# Shaping a minibinder against ribose-5-phosphate isomerase B

The starting design is a 69-residue minibinder, modelled with two helices and a loop resting against bacterial ribose-5-phosphate isomerase B. All structures here are computed rather than measured, and each change in binding reflects how a structure prediction model rates that variant's interface.

Target sequence: MIISIACDHGGFPLKTELVKILRAKNYEVLDRGSYDLNRVDYPEYAKAVCEDVVSKTASFGVLICTTGIGMSIYANKWKGIRAALVTNLESAHLTRQHNDSNIITMGARFTSIEDASLYVEAFVNESFEGGRHERRVNMINDKENEQ

Starting binder sequence: MEEKHKEFYFRPLLKYIEEQKEKNPNITQEEADEIAIEAFAKLIVDLWPEYTLEEAKEELRERLKRYRQ

Computed backbone of the complex, before any changes:
């Protein structure tokens, strides 16, 4: 299982520590940047993670910006991506269980390193529950294919 | 700024200070500190715009002083 992760400058210190924590726990992590505090445009970095997930190079993606909202909006434009902004541990579990999400996003403004680590682990270790949730996910996928 | 957020950004600040010293071996401790404080204060204001840049800088300076005592 490979986790692809990226951030903009607002998320850089959080992403850097999160990558260290995940690797110390033996997760395989593709760090797609950014790599310093210089201002960048978050779509450039989200693009790399979305490519990794769509191509199956990575099993899951993690995207961090100031609020996490822009990352979620951008990633959801990609065919095959279901990106969820997570703000608590329960939503990190539920988005896998109910929505079959393949990317989570987080805001550095709102998320401690401890919580970010917990959210990623909850997300990547959960399973999609299927059943009635599968029908709803299929409706989302059907909408995506209308264009 | 919540204490949890202040405490987290302090360790990355320390690492950034050491990186400045590695990049420029002739830099003084004070110069390395101020470069890092400026960079992190800008980040703090971006994340929590209720702070001014000077408030953020001063908070980081005070935290760094306490750490080094």
């Amino acid at each position: 299982m490979i986790i692809s992760i990226a951030c903009d400058h607002g998320g850089f210190p959080l992403k850097t520590e999160l990558v260290k924590i995940l690797r110390a726990k033996n997760y395989e992590v593709l760090d797609r940047g950014s790599y310093d505090l210089n201002r960048v445009d978050y779509p450039e970095y989200a693009k790399a993670v979305c490519e990794d997930v769509v191509s199956k190079t990575a099993s899951f993606g993690v995207l961090i910006c100031t609020t996490g909202i822009g990352m979620s909006i951008y990633a959801n434009k990609w065919k095959g991506i279901r990106a969820a902004l997570v703000t608590n541990l329960e939503s990190a579990h539920l988005t896998r269980q109910h929505n079959d999400s393949n990317i989570i996003t987080m805001g550095a403004r709102f998320t401690s390193i401890e919580d970010a680590s917990l959210y990623v682990e909850a997300f990547v270790n959960e399973s999609f529950e299927g059943g009635r949730h599968e029908r709803r996910v299929n409706m989302i996928n059907d909408k995506e294919n209308e264009q | 700024m919540e204490e949890k957020h202040k405490e987290f950004y302090f360790r990355p600040l320390l690492k950034y200070i050491e990186e400045q010293k590695e990049k420029n071996p002739n830099i003084t401790q004070e110069e390395a500190d101020e470069i890092a404080i400026e960079a992190f204060a800008k980040l703090i204001v971006d994340l929590w715009p209720e702070y001014t840049l000077e408030e953020a800088k001063e908070e980081l300076r005070e935290r760094l002083k306490r750490y080094r005592q």

On the binder's first helix, F8 lies against target P13, L14, E17 and I113, while Y9 and P12 also meet P13. From the second helix, F40, L43 and L47 cover a surface that includes target G10, P13 and L37. Binder D46 forms a salt bridge with target R39, and L47, W48 and E50 gather around target R109.

## Round 1

Two edits, L to F at position 43 and L to M at position 47, are predicted to impair binding. Both leucines pack against target G10, with L43 also reaching P13 and L47 reaching T66, A108 and R109. The variant cannot be placed reliably, so its contacts offer no explanation, and the starting design is kept.

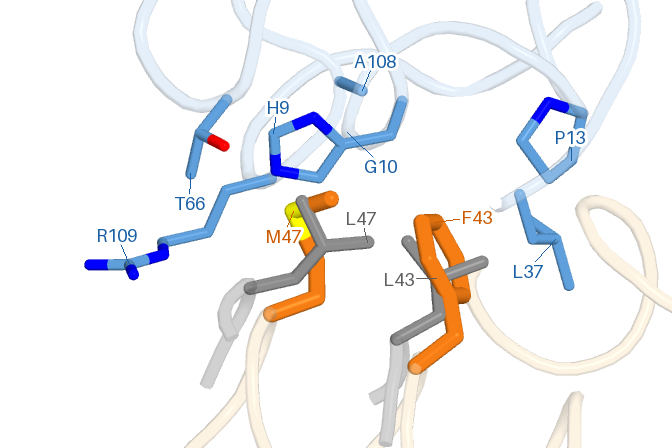
Binder edits L to F at 43 and L to M at 47 near target G10, P13 and R109, with old side chains gray, new ones orange and target residues blue. The close-ups each come from a single predicted structure, whose polar contacts are dashed; the discussion ignores those that don't recur across predictions.

## Round 2

With P to Q at position 12 and L to S at position 43, the modelled interaction gets much stronger. Both new residues only graze the target, and binder W48 loses its hydrogen bond to the backbone of target R109, although binder K15 gains a salt bridge with target E17. Proline disrupts helical hydrogen bonding, so its removal may let the first helix settle, but this pair does not separate the two effects. Both edits are carried forward.

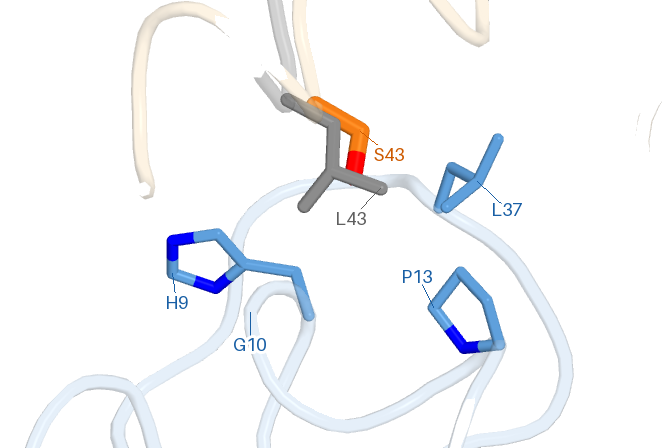
The L to S edit at binder position 43, with target H9, G10, P13 and L37.

## Round 3

Changing F to M at position 40 and W to Y at position 48 is computed to be unfavorable. Tyrosine keeps the packing on target R109 and adds a hydrogen bond to its backbone, but methionine largely gives up the phenylalanine's contact with target L37. The lost nonpolar contact may matter, though either edit could be responsible. Neither is kept.

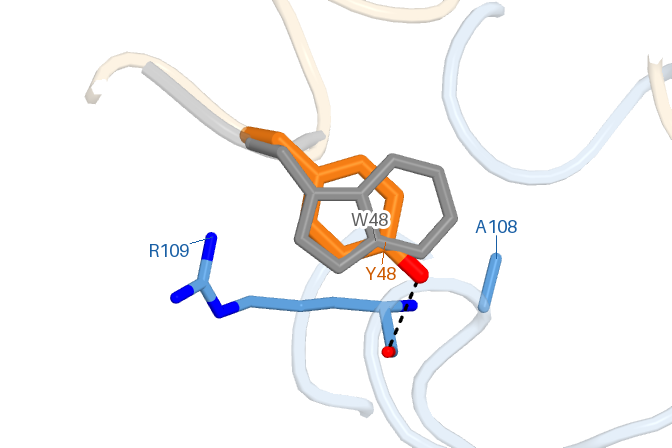
The W to Y edit at binder position 48, beside target A108 and R109.

## Round 4

H to F at position 5, together with D to E at position 46, is predicted to improve binding. Where histidine only brushes the target loop, phenylalanine packs against F110, T111 and S112, as suits a more hydrophobic ring. The longer glutamate retains the salt bridge to target R39 and also packs against and hydrogen-bonds to target H9. This variant becomes the best design so far.

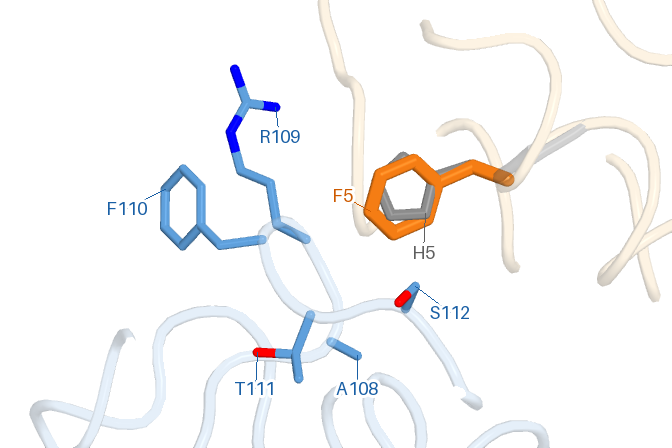
The H to F edit at binder position 5, along target residues A108 to S112.

## Round 5

Replacing Y with L at position 9 makes the modelled interaction much weaker. Tyrosine rests on target P13, and aromatic faces pair well with proline rings. Leucine may be unable to supply that fit, although no dependable pose is available to check. Tyrosine stays.

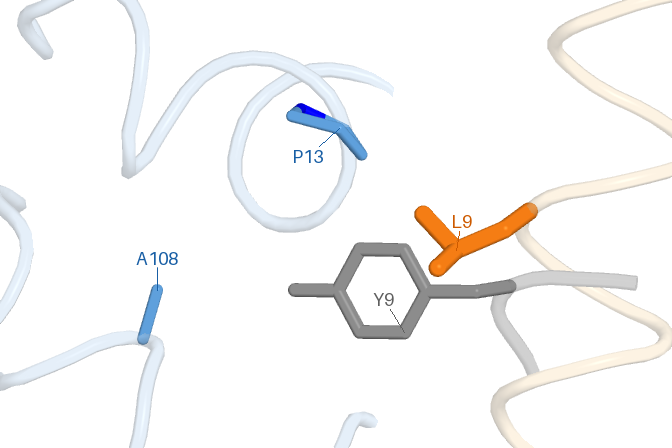
The Y to L edit at binder position 9, near target P13 and A108.

## Round 6

Returning E to D at position 46 leaves predicted binding essentially unchanged. Aspartate keeps the salt bridge to target R39 and loses the contacts with H9. Those contacts therefore seem to add little, which points to F5 as the source of the gain in round 4. The best design so far retains E46.

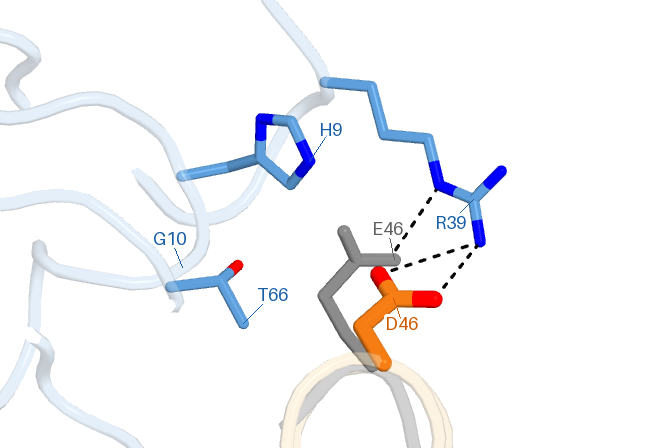
The E to D edit at binder position 46, with target H9, G10, R39 and T66.

## Round 7

An edit of Y to W at position 9 is predicted to impair binding. Tryptophan still packs on target P13, but binder F40 loses its own contact with that proline. With leucine also disfavored, the position appears sensitive to shape, and the larger ring may disturb the packing nearby. The edit is discarded.

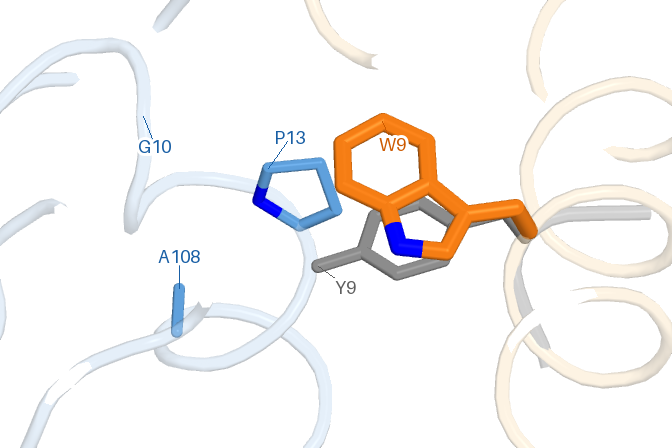
The Y to W edit at binder position 9, with target G10, P13 and A108.

## Round 8

Changing A to E at position 39 is computed to be strongly unfavorable. The alanine sits at the margin of the interface, just brushing target L37. A longer, charged side chain may be poorly accommodated beside that leucine, but the model finds no convincing placement for the variant. Alanine remains.

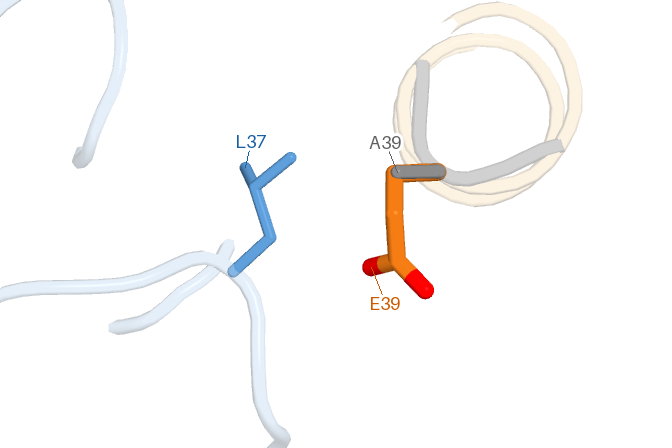
The A to E edit at binder position 39 near target L37, overlaid on the earlier design's pose.

## Round 9

When E goes to M at position 46 and L to F at position 47, the modelled interaction becomes far weaker. Methionine cannot form the salt bridge to target R39, and phenylalanine brings a rigid ring to where leucine fits among target G10, T66 and A108. Either could contribute, and the uncertain pose cannot distinguish them. Both are dropped.

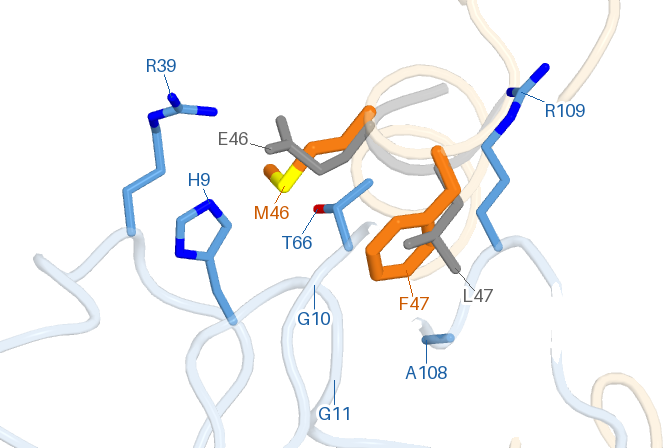
Binder edits E to M at 46 and L to F at 47 near target H9, G10, R39 and R109, overlaid on the earlier design's pose.

## Round 10

The single edit F to N at position 5 is predicted to impair binding. The small, polar asparagine only skims target S112, whereas phenylalanine covers F110, T111 and S112. Like the earlier histidine, it leaves the loop mostly uncovered, supporting the inference that hydrophobic packing helps here. F5 is retained.

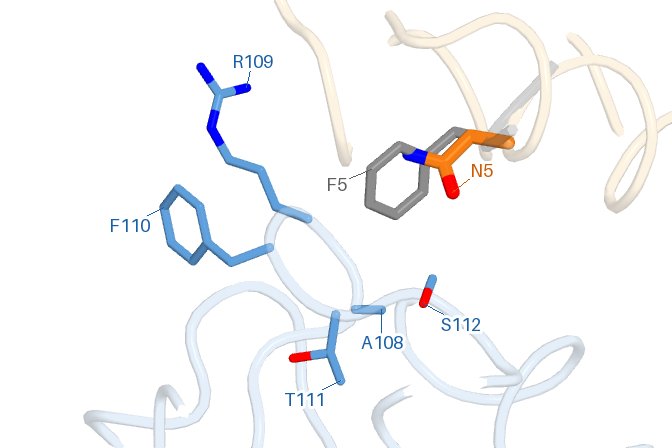
The F to N edit at binder position 5, facing target residues A108 to S112.

## Round 11

With L to Y at position 47, the modelled interaction weakens sharply. Leucine packs on target G10, T66 and A108 and makes a backbone hydrogen bond with R109. As with phenylalanine in round 9, no reliable pose emerges, suggesting that this site has too little room for a ring. Leucine stays.

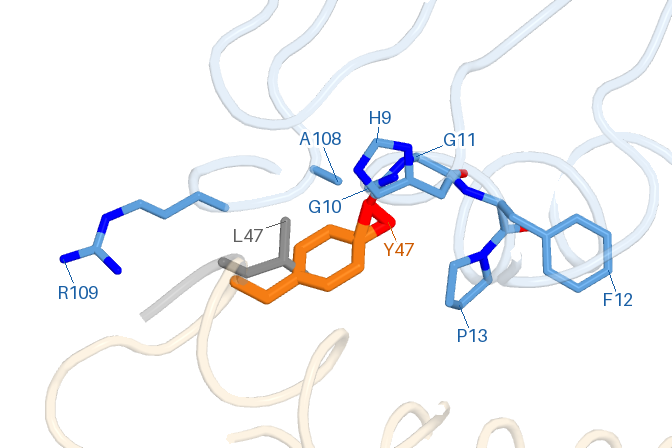
The L to Y edit at binder position 47, among target H9 to P13, A108 and R109.

## Round 12

E to W at position 46 and L to V at position 47 together have no appreciable effect on predicted binding. Tryptophan packs against target H9 and R39 in place of the polar bonds. Valine loses target T66 but packs on G10, A108 and R109 and preserves the backbone hydrogen bond. The salt bridge thus seems replaceable and a smaller branched residue tolerable, at least in combination. The best design so far is unchanged.

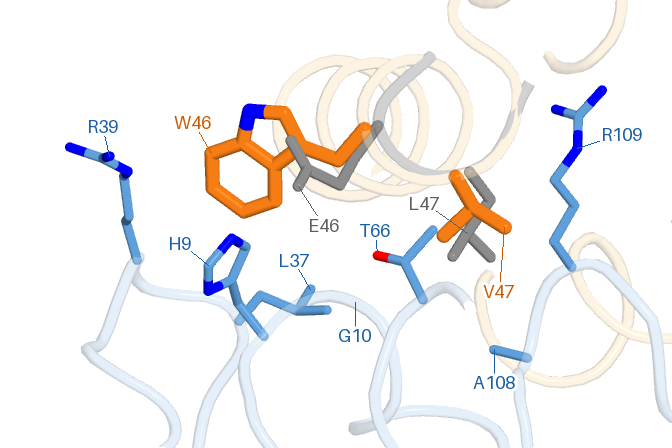
Binder edits E to W at 46 and L to V at 47, with target H9, G10, R39, A108 and R109.

## Round 13

The pair F to W at position 8 and E to A at position 50 is computed to be highly unfavorable. Tryptophan meets the same target residues as phenylalanine, while alanine forfeits the salt bridge to target R109. Binder K4 also leaves target S112, and neither a new contact from binder A39 to target L37 nor relief of the like-charge approach between binder K15 and target K20 compensates. The lost salt bridge is a plausible cause, but it is not tested alone. Neither edit is adopted.

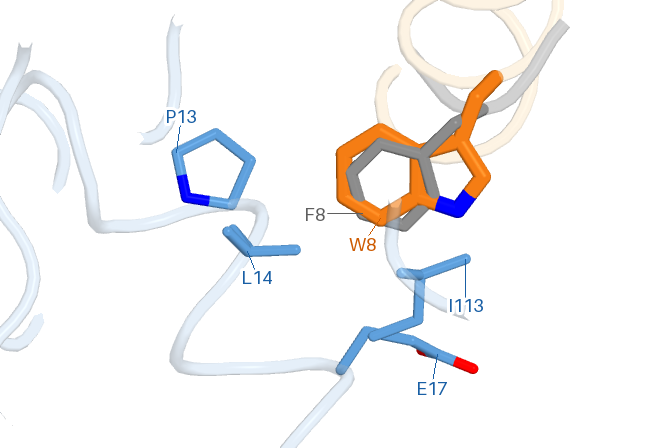
The F to W edit at binder position 8, against target P13, L14, E17 and I113.

## Round 14

Combining F to W at position 8 with E to L at position 46 makes the modelled interaction weaker. Leucine packs on target H9 but loses the hydrogen bond and the salt bridge to R39. Tryptophan keeps its neighbors, yet binder K4 again loses target S112, and binder F5 loses target F110. The recurring loss hints that the larger ring shifts the first helix, though L46 may share the cost. Both edits are set aside.

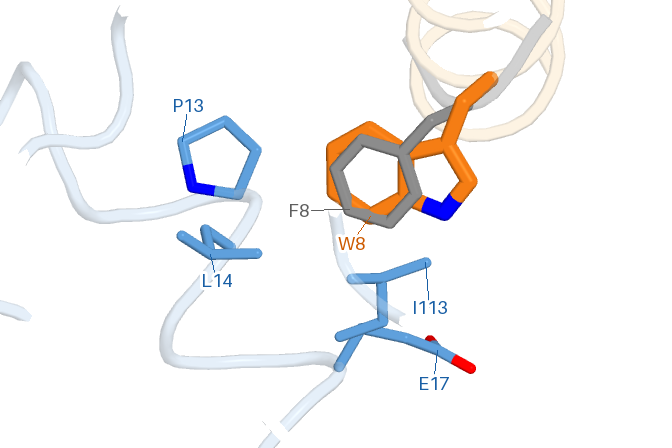
The F to W edit at binder position 8, with target P13, L14, E17 and I113.

## Round 15

Restoring S to L at position 43 is predicted to improve binding. Leucine packs on target G10 and P13, a nonpolar surface that serine scarcely reaches. Binder F40 gives up target P13, while binder Q12 gains a hydrogen bond to target E17 and binder Y16 packs on target L37. This suggests that the gain in round 2 came from replacing proline, despite the serine. Leucine joins the best design so far.

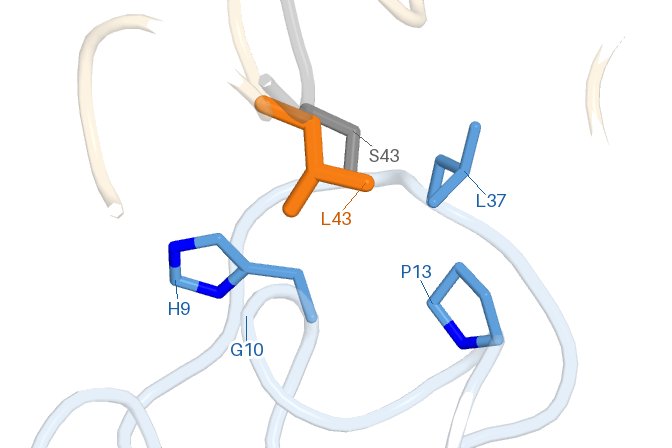
The S to L edit at binder position 43, beside target H9, G10, P13 and L37.

## Round 16

F to N at position 5 with W to Y at position 48 is computed to be unfavorable. Asparagine again withdraws from the target loop, and binder Q12 loses its hydrogen bond to target E17. Tyrosine bonds to the backbone of target R109, as in round 3, without offsetting these losses. Because asparagine alone impairs predicted binding, tyrosine's own effect remains unresolved. Neither edit is carried forward.

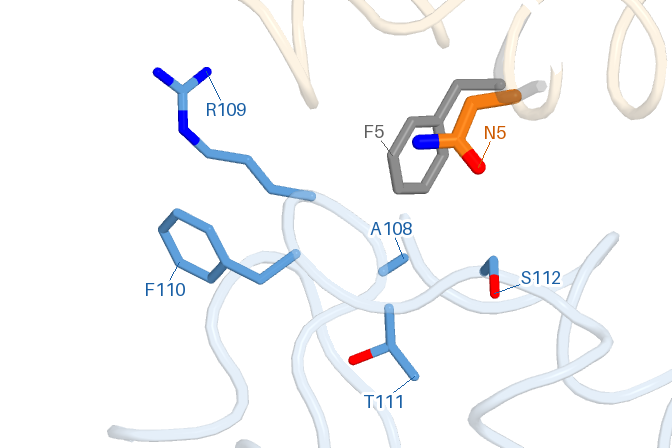
The F to N edit at binder position 5, beside target residues A108 to S112.

## What the predictions favor

The best design overall comes from round 15 and differs from the start by H to F at position 5, P to Q at position 12 and D to E at position 46. Its interface is modelled with confidence, and its predicted binding is far stronger.

Final binder sequence: MEEKFKEFYFRQLLKYIEEQKEKNPNITQEEADEIAIEAFAKLIVELWPEYTLEEAKEELRERLKRYRQ

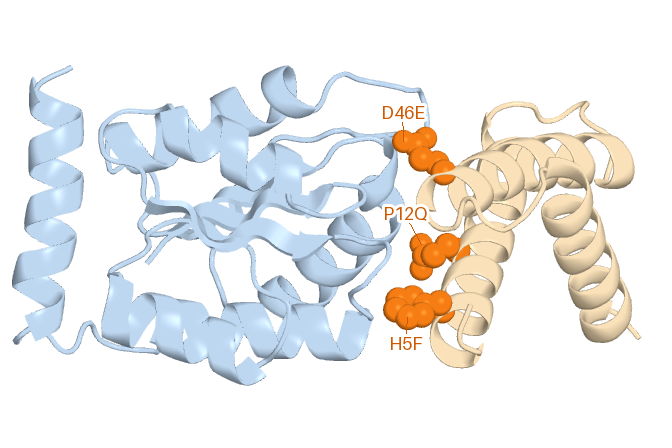
The final complex, with the target pale blue, the binder pale orange and side chains that differ from the start as orange spheres.

The predictions favor close nonpolar packing around target G10 and P13, supplied by binder F8, Y9, L43 and L47, with phenylalanine at position 5 covering target F110 to S112. Binder Y16 and F40 add aromatic contact with target L37. Around this core, the favored design places Q12 and K15 toward target E17, and W48 and E50 against target R109, although their individual contributions are untested. Position 46 is more permissive, accepting either acid and, alongside V47, tryptophan.

The predictions argue against small polar residues at positions 5 and 43, leucine or tryptophan at 9, glutamate at 39 and aromatic rings at 47. Evidence from paired edits also cautions against proline at 12, tryptophan at 8 and removing the acid at 50. In these models, the target favors side chains that fill the available space without crowding it.